# A minibinder against a Bacteroidota peptidylprolyl isomerase

The binder covered an exposed β-strand edge on a Bacteroidota peptidylprolyl isomerase, along with a largely aromatic patch and a stretch of aliphatic and acidic side chains. All structures and changes in binding described here came from computation, and none was checked by experiment.

Target sequence: MKVEKNKLVSIAYKISEDEPNGEILVEITEDEPEEILYDDDMENLVFYSRLKGLSAGESFSFVLEPEDAFGEYDEDEIVESDLNEFADMTNVNAKDLTEDMYFTYNNDEGETDYFRVKSINHLENKIKLDFNHPYAGKKIKVEGKIIDVKEPEDK

Starting binder, 91 residues: FNSRTKIVIIPVESESEDEIVFRVRIFNYDDLENPIDDFLLELDKHKNVYKEVKKLVERIAKYGPGLIITKYEELAIEVQLVLSVQKGLSR

Predicted structure:
């Protein structure tokens, strides 16, 4: 039974930066594998598309360039906004905002953004926000194993 | 932003040097004085924390769309990793 549409797939894997002594970012061990429903959306995603056609017991290893991983670093993702307008949009009092704050937003459409406060200028009523993914510009290495592939239960 | 909840995550002192502990408080924007959830997240400094942070993300998601605010870069990064991997990384 192979990884394909409408299969439940149990996966153990590690994601790390693809550098000498690169940091381990994600680790899912074989004794507690992650189970996913492999659907049409999974086939369109670079990470999961690489698993198609594998069977239980098969290993996989691949490197993703930034554009296929967490994105390229982009200076245009640093955005300046009016401080009071940002405070209103986020429902955070302007006095409570600091340069050491980090934001993650998950909306009704399932879209997510990450941004951090890069700088605040209270005198000019300005804030700079950095919307780059924390690992933007980095290659990653994915190593893992298909633990199980099975039919979903009837419903 | 169409946020319905505000999630505030701050580090708190831990009894163990091997742990990082965060207090997580979740509010509806209708009432920012009374959290609708308030709990501790305990992470082992010596282990990859992806699974623990995934449980956090899933717990928060039960309250609908929300804005997570933290003063701890490593936790914010882990949250973003969970969200990115759940969506299959870049499109």
């Amino acid at each position: 039974m192979k990884v394909e549409k409408n299969k439940l797939v149990s996966i153990a894997y590690k994601i790390s930066e693809d550098e000498p002594n690169g940091e381990i970012l994600v680790e899912i061990t074989e004794d507690e594998p992650e189970e996913i429903l492999y659907d049409d959306d999974m086939e369109n995603l670079v990470f999961y598309s690489r698993l198609k056609g594998l069977s239980a017991g098969e290993s996989f290893s691949f490197v993703l360039e930034p554009e296929d991983a967490f994105g390229e670093y982009d200076e245009d993702e640093i955005v300046e906004s009016d401080l009071n307008e940002f405070a209103d949009m986020t429902n955070v009092n302007a006095k409570d905002l600091t340069e050491d704050m980090y934001f993650t937003y998950n909306n009704d459409e399932g879209e997510t953004d990450y941004f951090r406060v890069k700088s605040i200028n209270h005198l000019e009523n300005k804030i700079k926000l950095d919307f780059n993914h924390p690992y933007a510009g980095k290659k990653i290495k994915v190593e893992g194993k298909i633990i199980d592939v099975k039919e979903p239960e009837d419903k | 932003f169409n946020s319905r909840t505000k999630i505030v995550i701050i580090p708190v002192e831990s009894e163990s040097e091997d742990e990082i502990v965060f207090r997580v408080r979740i509010f509806n924007y209708d009432d920012l004085e009374n959290p609708i959830d308030d709990f501790l997240l305990e992470l082992d400094k010596h282990k990859n924390v992806y699974k623990e942070v995934k449980k956090l993300v899933e717990r928060i998601a039960k309250y609908g769309p929300g804005l997570i605010i933290t003063k701890y870069e490593e936790l914010a990064i882990e949250v973003q990793l969970v969200l990115s991997v759940q969506k299959g990384l870049s499109r």

At the start, binder strand 5 paired with target Y102, T104 and N106. Binder helix 2 lay across target F70, Y114 and H133–Y135, while helix 1 and the loop before it met the target between I24 and E34. Each variant was made by mutating the running best, initially the starting binder, and was compared with it.

## L83→F

Swapping in L83→F left a far weaker predicted binder. In helix 2, L83 had rested against target T112, whereas the variant could not be placed reliably on the target. A rigid aromatic ring may have been too bulky there.

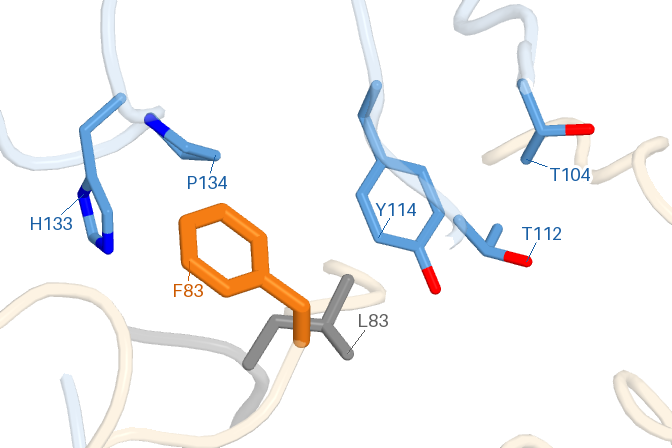
L83→F, with the old side chain gray, the new one orange, and target T104, T112, Y114, H133 and P134 blue. Here and below, any dashes link polar atoms that lie close in one sampled model; the text goes by what most predictions agree on, which may be fewer bonds.

## N48→S

Given N48→S, the binder was expected to bind far worse. This loop asparagine had hydrogen-bonded to the backbone of target I24, L25 and E27 and lain against V26 and E27. No dependable complex emerged with serine, which was probably too short to bridge those backbone groups.

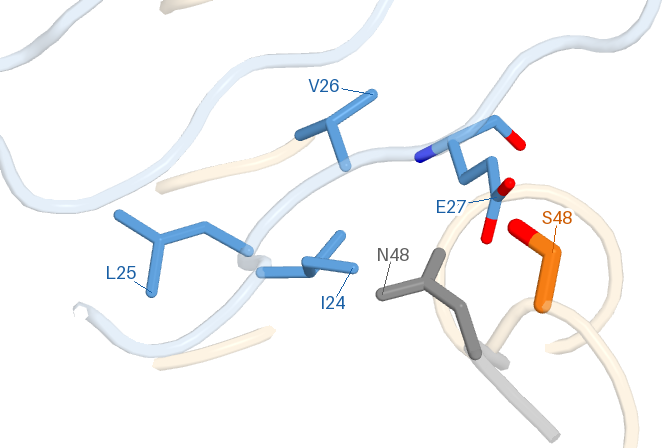
N48→S, overlaid on the earlier design's pose, beside target I24, L25, V26 and E27.

## P65→R

With P65→R, predicted binding weakened sharply. P65 had sat against target N107 and D108, just ahead of binder strand 5, and the variant's binding mode was uncertain. Proline restricts the backbone, so it may have helped position that strand for pairing.

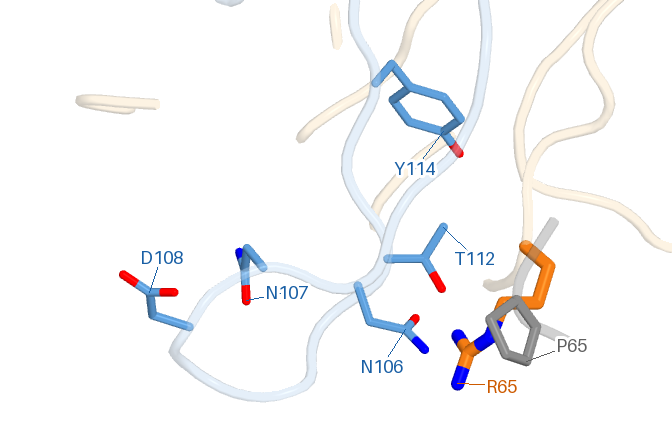
P65→R near target N106, N107, D108, T112 and Y114.

## T70→S

The T70→S variant lost much of its computed affinity and had no convincing placement. T70, in strand 5, had bonded backbone to backbone with target Y102. Serine could make the same bond, so the contact did not explain the loss, though threonine's greater preference for strands might.

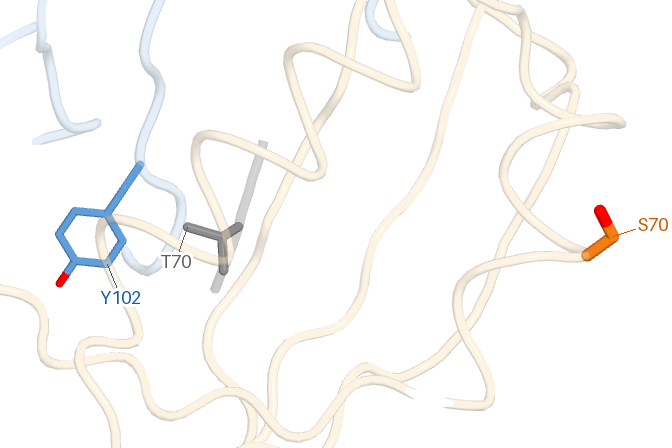
T70→S, superimposed on the earlier design's pose, beside target Y102.

## N48→D

Swapping in N48→D made the modelled binder far weaker and left its position unresolved. Aspartate matches asparagine in size, but its side chain cannot donate hydrogen bonds to the backbone of target I24, L25 or E27, and its charge might have repelled E27. Together with the serine result, this suggested a need for the amide itself.

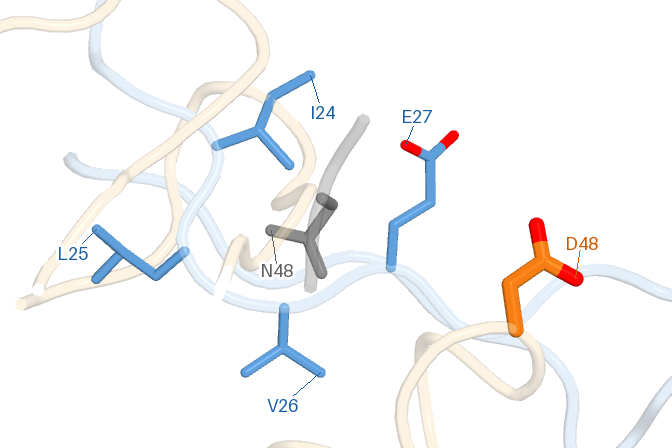
N48→D, set on the earlier design's pose, with target I24, L25, V26 and E27.

## Y29→F

Given Y29→F, the binder was predicted to bind far worse. Y29, in a loop, had only grazed target T90 and N91, yet removing its hydroxyl left no trustworthy complex. Those faint contacts did not account for the result. The starting binder remained the running best.

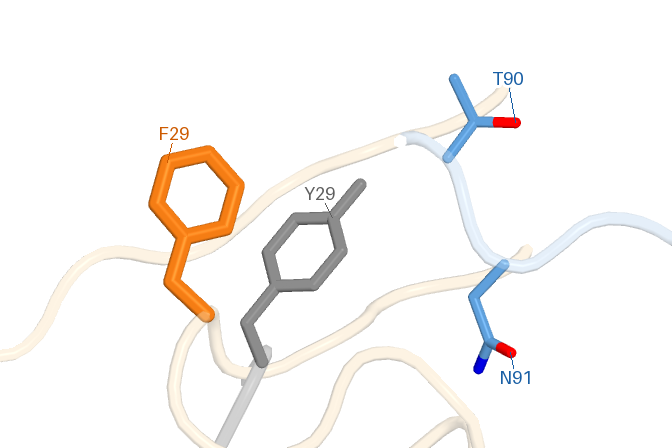
Y29→F next to target T90 and N91.

## G66→Y

With G66→Y, predicted binding improved. This strand 5 position kept its backbone hydrogen bond with target N106, and the new ring also lay against that residue. Tyrosine probably added buried surface while steadying the strand where glycine had left it flexible. The variant became the running best.

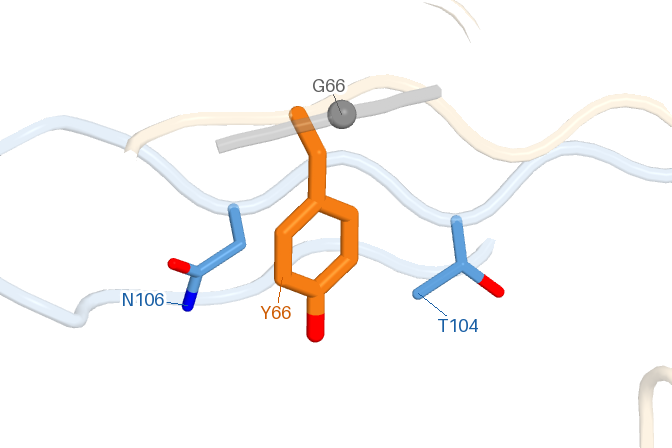
G66→Y beside target T104 and N106.

## S90→N

The S90→N variant kept roughly the computed affinity of the running best. In the binder's tail, a backbone hydrogen bond with target A69 gave way to glancing contacts with V46, D68 and A69. New hydrogen bonds, from binder N2 to target D108 and from binder K87 to the backbone of target G110, may have compensated. The mutation was not kept.

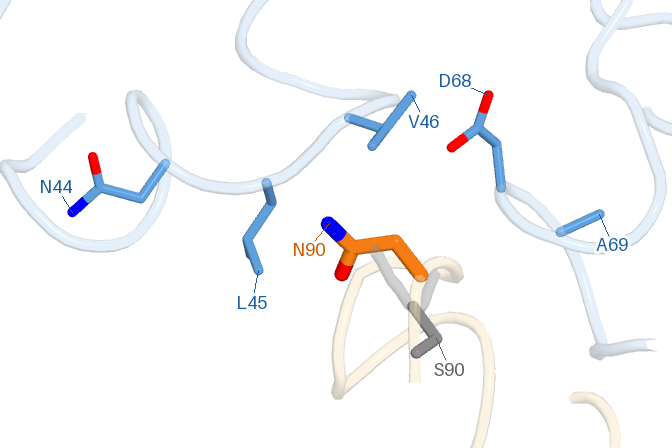
S90→N among target N44, L45, V46, D68 and A69.

## E78→M

Swapping in E78→M left an about equally good predicted binder. Both side chains only brushed target L25 from helix 2, so the more hydrophobic methionine apparently had little to bury. Elsewhere, binder K87 gained a hydrogen bond to the backbone of target G110, and binder Q80 lost contact with target P134. The running best was unchanged.

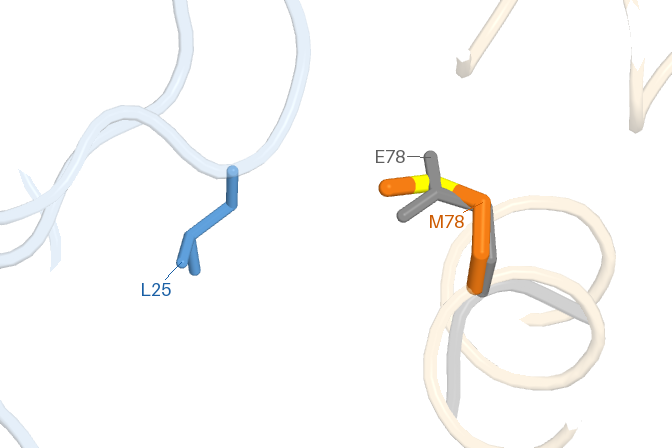
E78→M near target L25.

## T70→D, A76→V, K87→E and L89→A

Given T70→D, A76→V, K87→E and L89→A, the binder was expected to bind far worse. Binder T70 and A76 had both met target Y102, binder K87 had hydrogen-bonded to target T112, and binder L89 had leaned on target F70. The variant had no reliable fit. Added negative charge against an acidic target, crowding at position 76 or lost hydrophobic contact could each have contributed, but no mutation was isolated and none was kept.

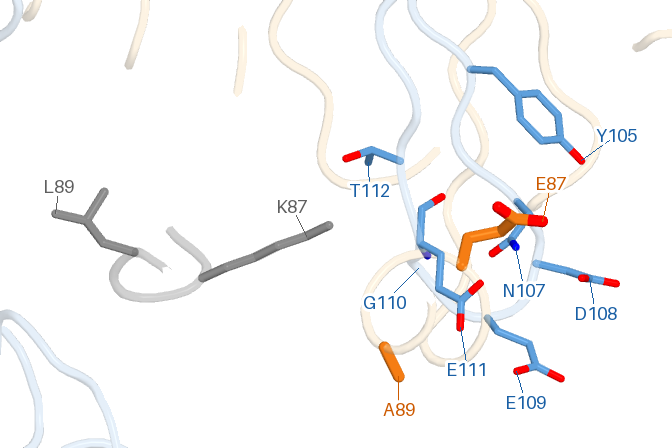
L89→A and K87→E, overlaid on the earlier design's pose, with target Y105 and N107 through T112.

## F1→Q, L67→Q, I69→L and Q80→T

With F1→Q, L67→Q, I69→L and Q80→T, modelled binding fell steeply, and no credible arrangement emerged. Binder F1 had touched target F86, M89, Y105 and F115, while binder L67 and I69 together had covered target T90, F103 and Y105. Binder Q80 had rested on target Y114, H133 and P134. Polar glutamines plausibly suited the aromatic surface poorly, although the individual effects could not be separated. The set was dropped.

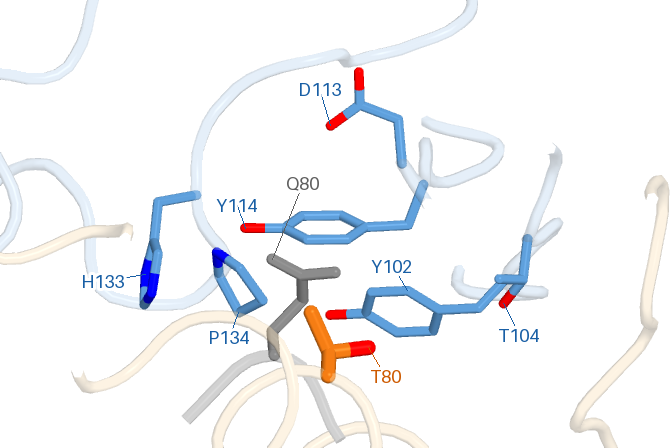
Q80→T with target Y102, T104, D113, Y114, H133 and P134.

## S84→E

The S84→E variant about matched the running best in predicted affinity. Like serine, glutamate at this helix 2 position touched target F70 and hydrogen-bonded to target H133, suggesting that either polar group served. Binder V85 gained contact with target I15, and binder K87 bonded to the backbone of target G110, while binder L81 lost target Y135. Serine was retained.

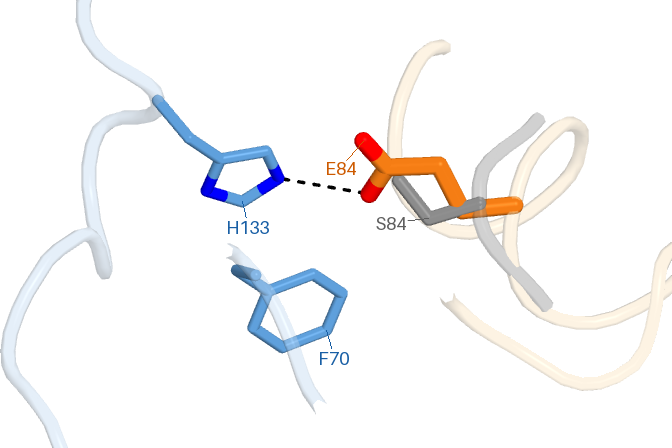
S84→E beside target F70 and H133.

## Y29→F on the G66→Y background

Swapping in Y29→F now gave a stronger predicted binder. Where tyrosine had skimmed target T90 and N91, F29 settled against N91 and hydrogen-bonded to it through the binder backbone. Binder Q80 also gained a hydrogen bond to target T104. Meanwhile, binder F1 lost contact with target F115, and binder N2 and N48 lost hydrogen bonds to target Y105 and E27, respectively.

Only G66→Y distinguished this from the earlier Y29→F variant. A firmer strand may have let the loop exploit the less polar ring, though the contacts did not establish that. This became the running best.

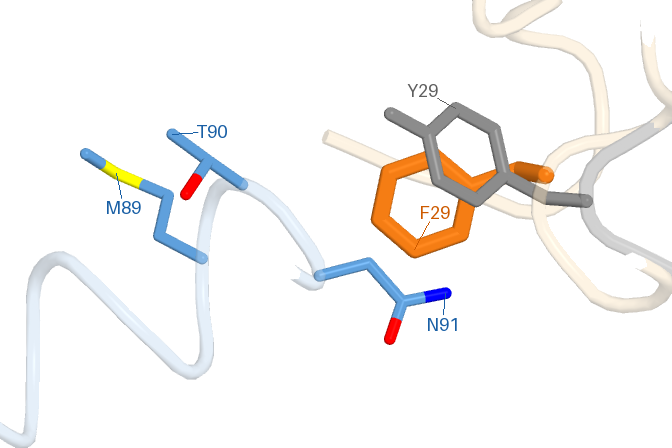
Y29→F with target M89, T90 and N91.

## F1→N, K71→M, Y72→R and G88→R

Given the loop mutations F1→N, K71→M, Y72→R and G88→R, the binder was predicted to bind worse. Binder position 1 traded packing against target M89, T90 and Y105 for a hydrogen bond to the M89 backbone. Binder M71 kept target M101 but lost D100, and position 72 stayed peripheral. Binder R88 reached target M42, L45 and Y48 but lacked glycine's backbone bond with target F47.

Binder N2 and N48 gained hydrogen bonds to target Y105 and I24, respectively. The lost aromatic packing and backbone pairing may have outweighed the gains, but no single mutation could be blamed. None was carried forward.

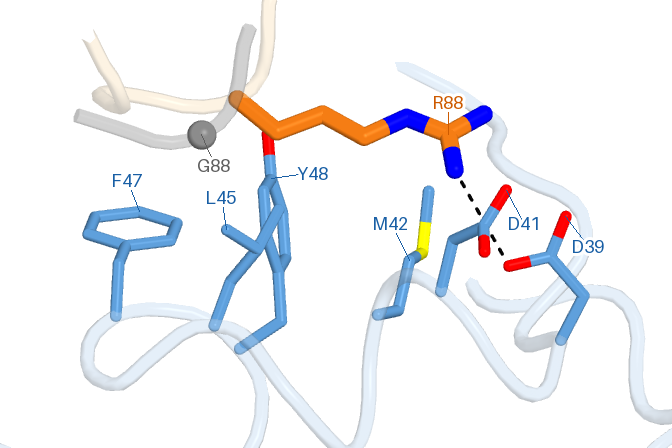
G88→R among target D39, D41, M42, L45, F47 and Y48.

## L40→E, I77→H, Q80→A and Q86→P

With L40→E, I77→H, Q80→A and Q86→P, computed binding improved. In helix 2, I77 had lain against target P134 and Y135; histidine kept P134, gave up Y135, and both touched and hydrogen-bonded to target Y114. Binder A80 lost glutamine's bond to target T104 but still met Y114, H133 and P134, perhaps leaving room for the histidine one turn away.

Binder position 40, in strand 4, made no lasting target contact before or after, and binder P86 gained only light contact with target L45 and Y48. Binder N48 gained hydrogen bonds to the backbone of target I24 and E27, plus packing against I24. The mutations could be credited only as a set, and all were kept.

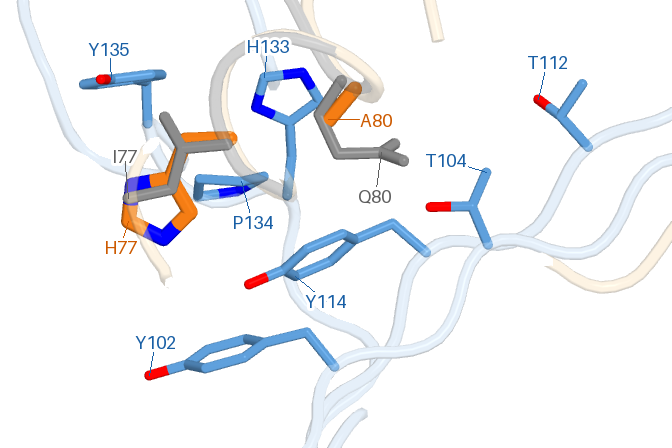
Q80→A and I77→H with target Y102, T104, T112, Y114, H133, P134 and Y135.

## The resulting design

The overall best carried Y29→F, L40→E, G66→Y, I77→H, Q80→A and Q86→P. It was predicted to bind far better than the starting binder, with a confidently modelled interface.

Final sequence: FNSRTKIVIIPVESESEDEIVFRVRIFNFDDLENPIDDFELELDKHKNVYKEVKKLVERIAKYGPYLIITKYEELAHEVALVLSVPKGLSR

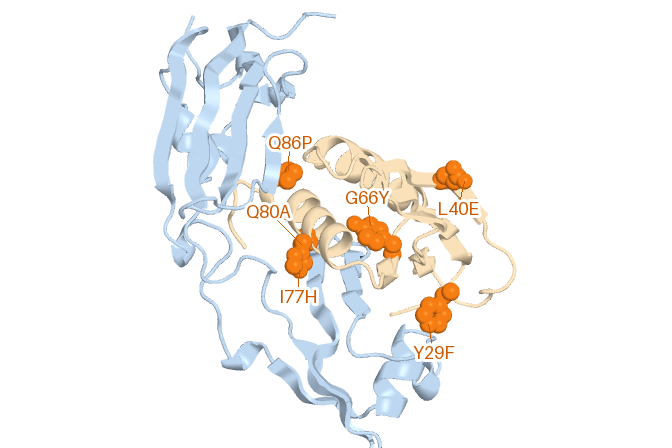
The final complex, with the target pale blue, the binder pale orange and side chains differing from the start as orange spheres.

## What the target wanted from a binder

The predictions favored a binder strand paired with target Y102–N106, entered through P65, with tyrosine at 66, hydrophobic L67 and I69 over target F103, and threonine at 70. They also favored asparagine at binder position 48 against the backbone of target I24–E27. Nearby, binder Y50 covered target V26 and I28, while binder K51 and K54 formed salt bridges with target E32 and E34.

On helix 2, the favored combination had histidine at 77, a small residue at 80, leucines at 81 and 83, and a hydrogen-bonding partner for target H133 at 84. Binder F1 and L89 supplied hydrophobic contacts from the chain ends, and F29 helped only once Y66 was present. Binder positions 78, 84 and 90 tolerated the substitutions tried.

The predictions disfavored serine or aspartate at binder position 48, arginine at 65, serine at 70 and phenylalanine at 83. On the less direct evidence of combined mutations, they also argued against making F1 or L67 polar or shrinking L89.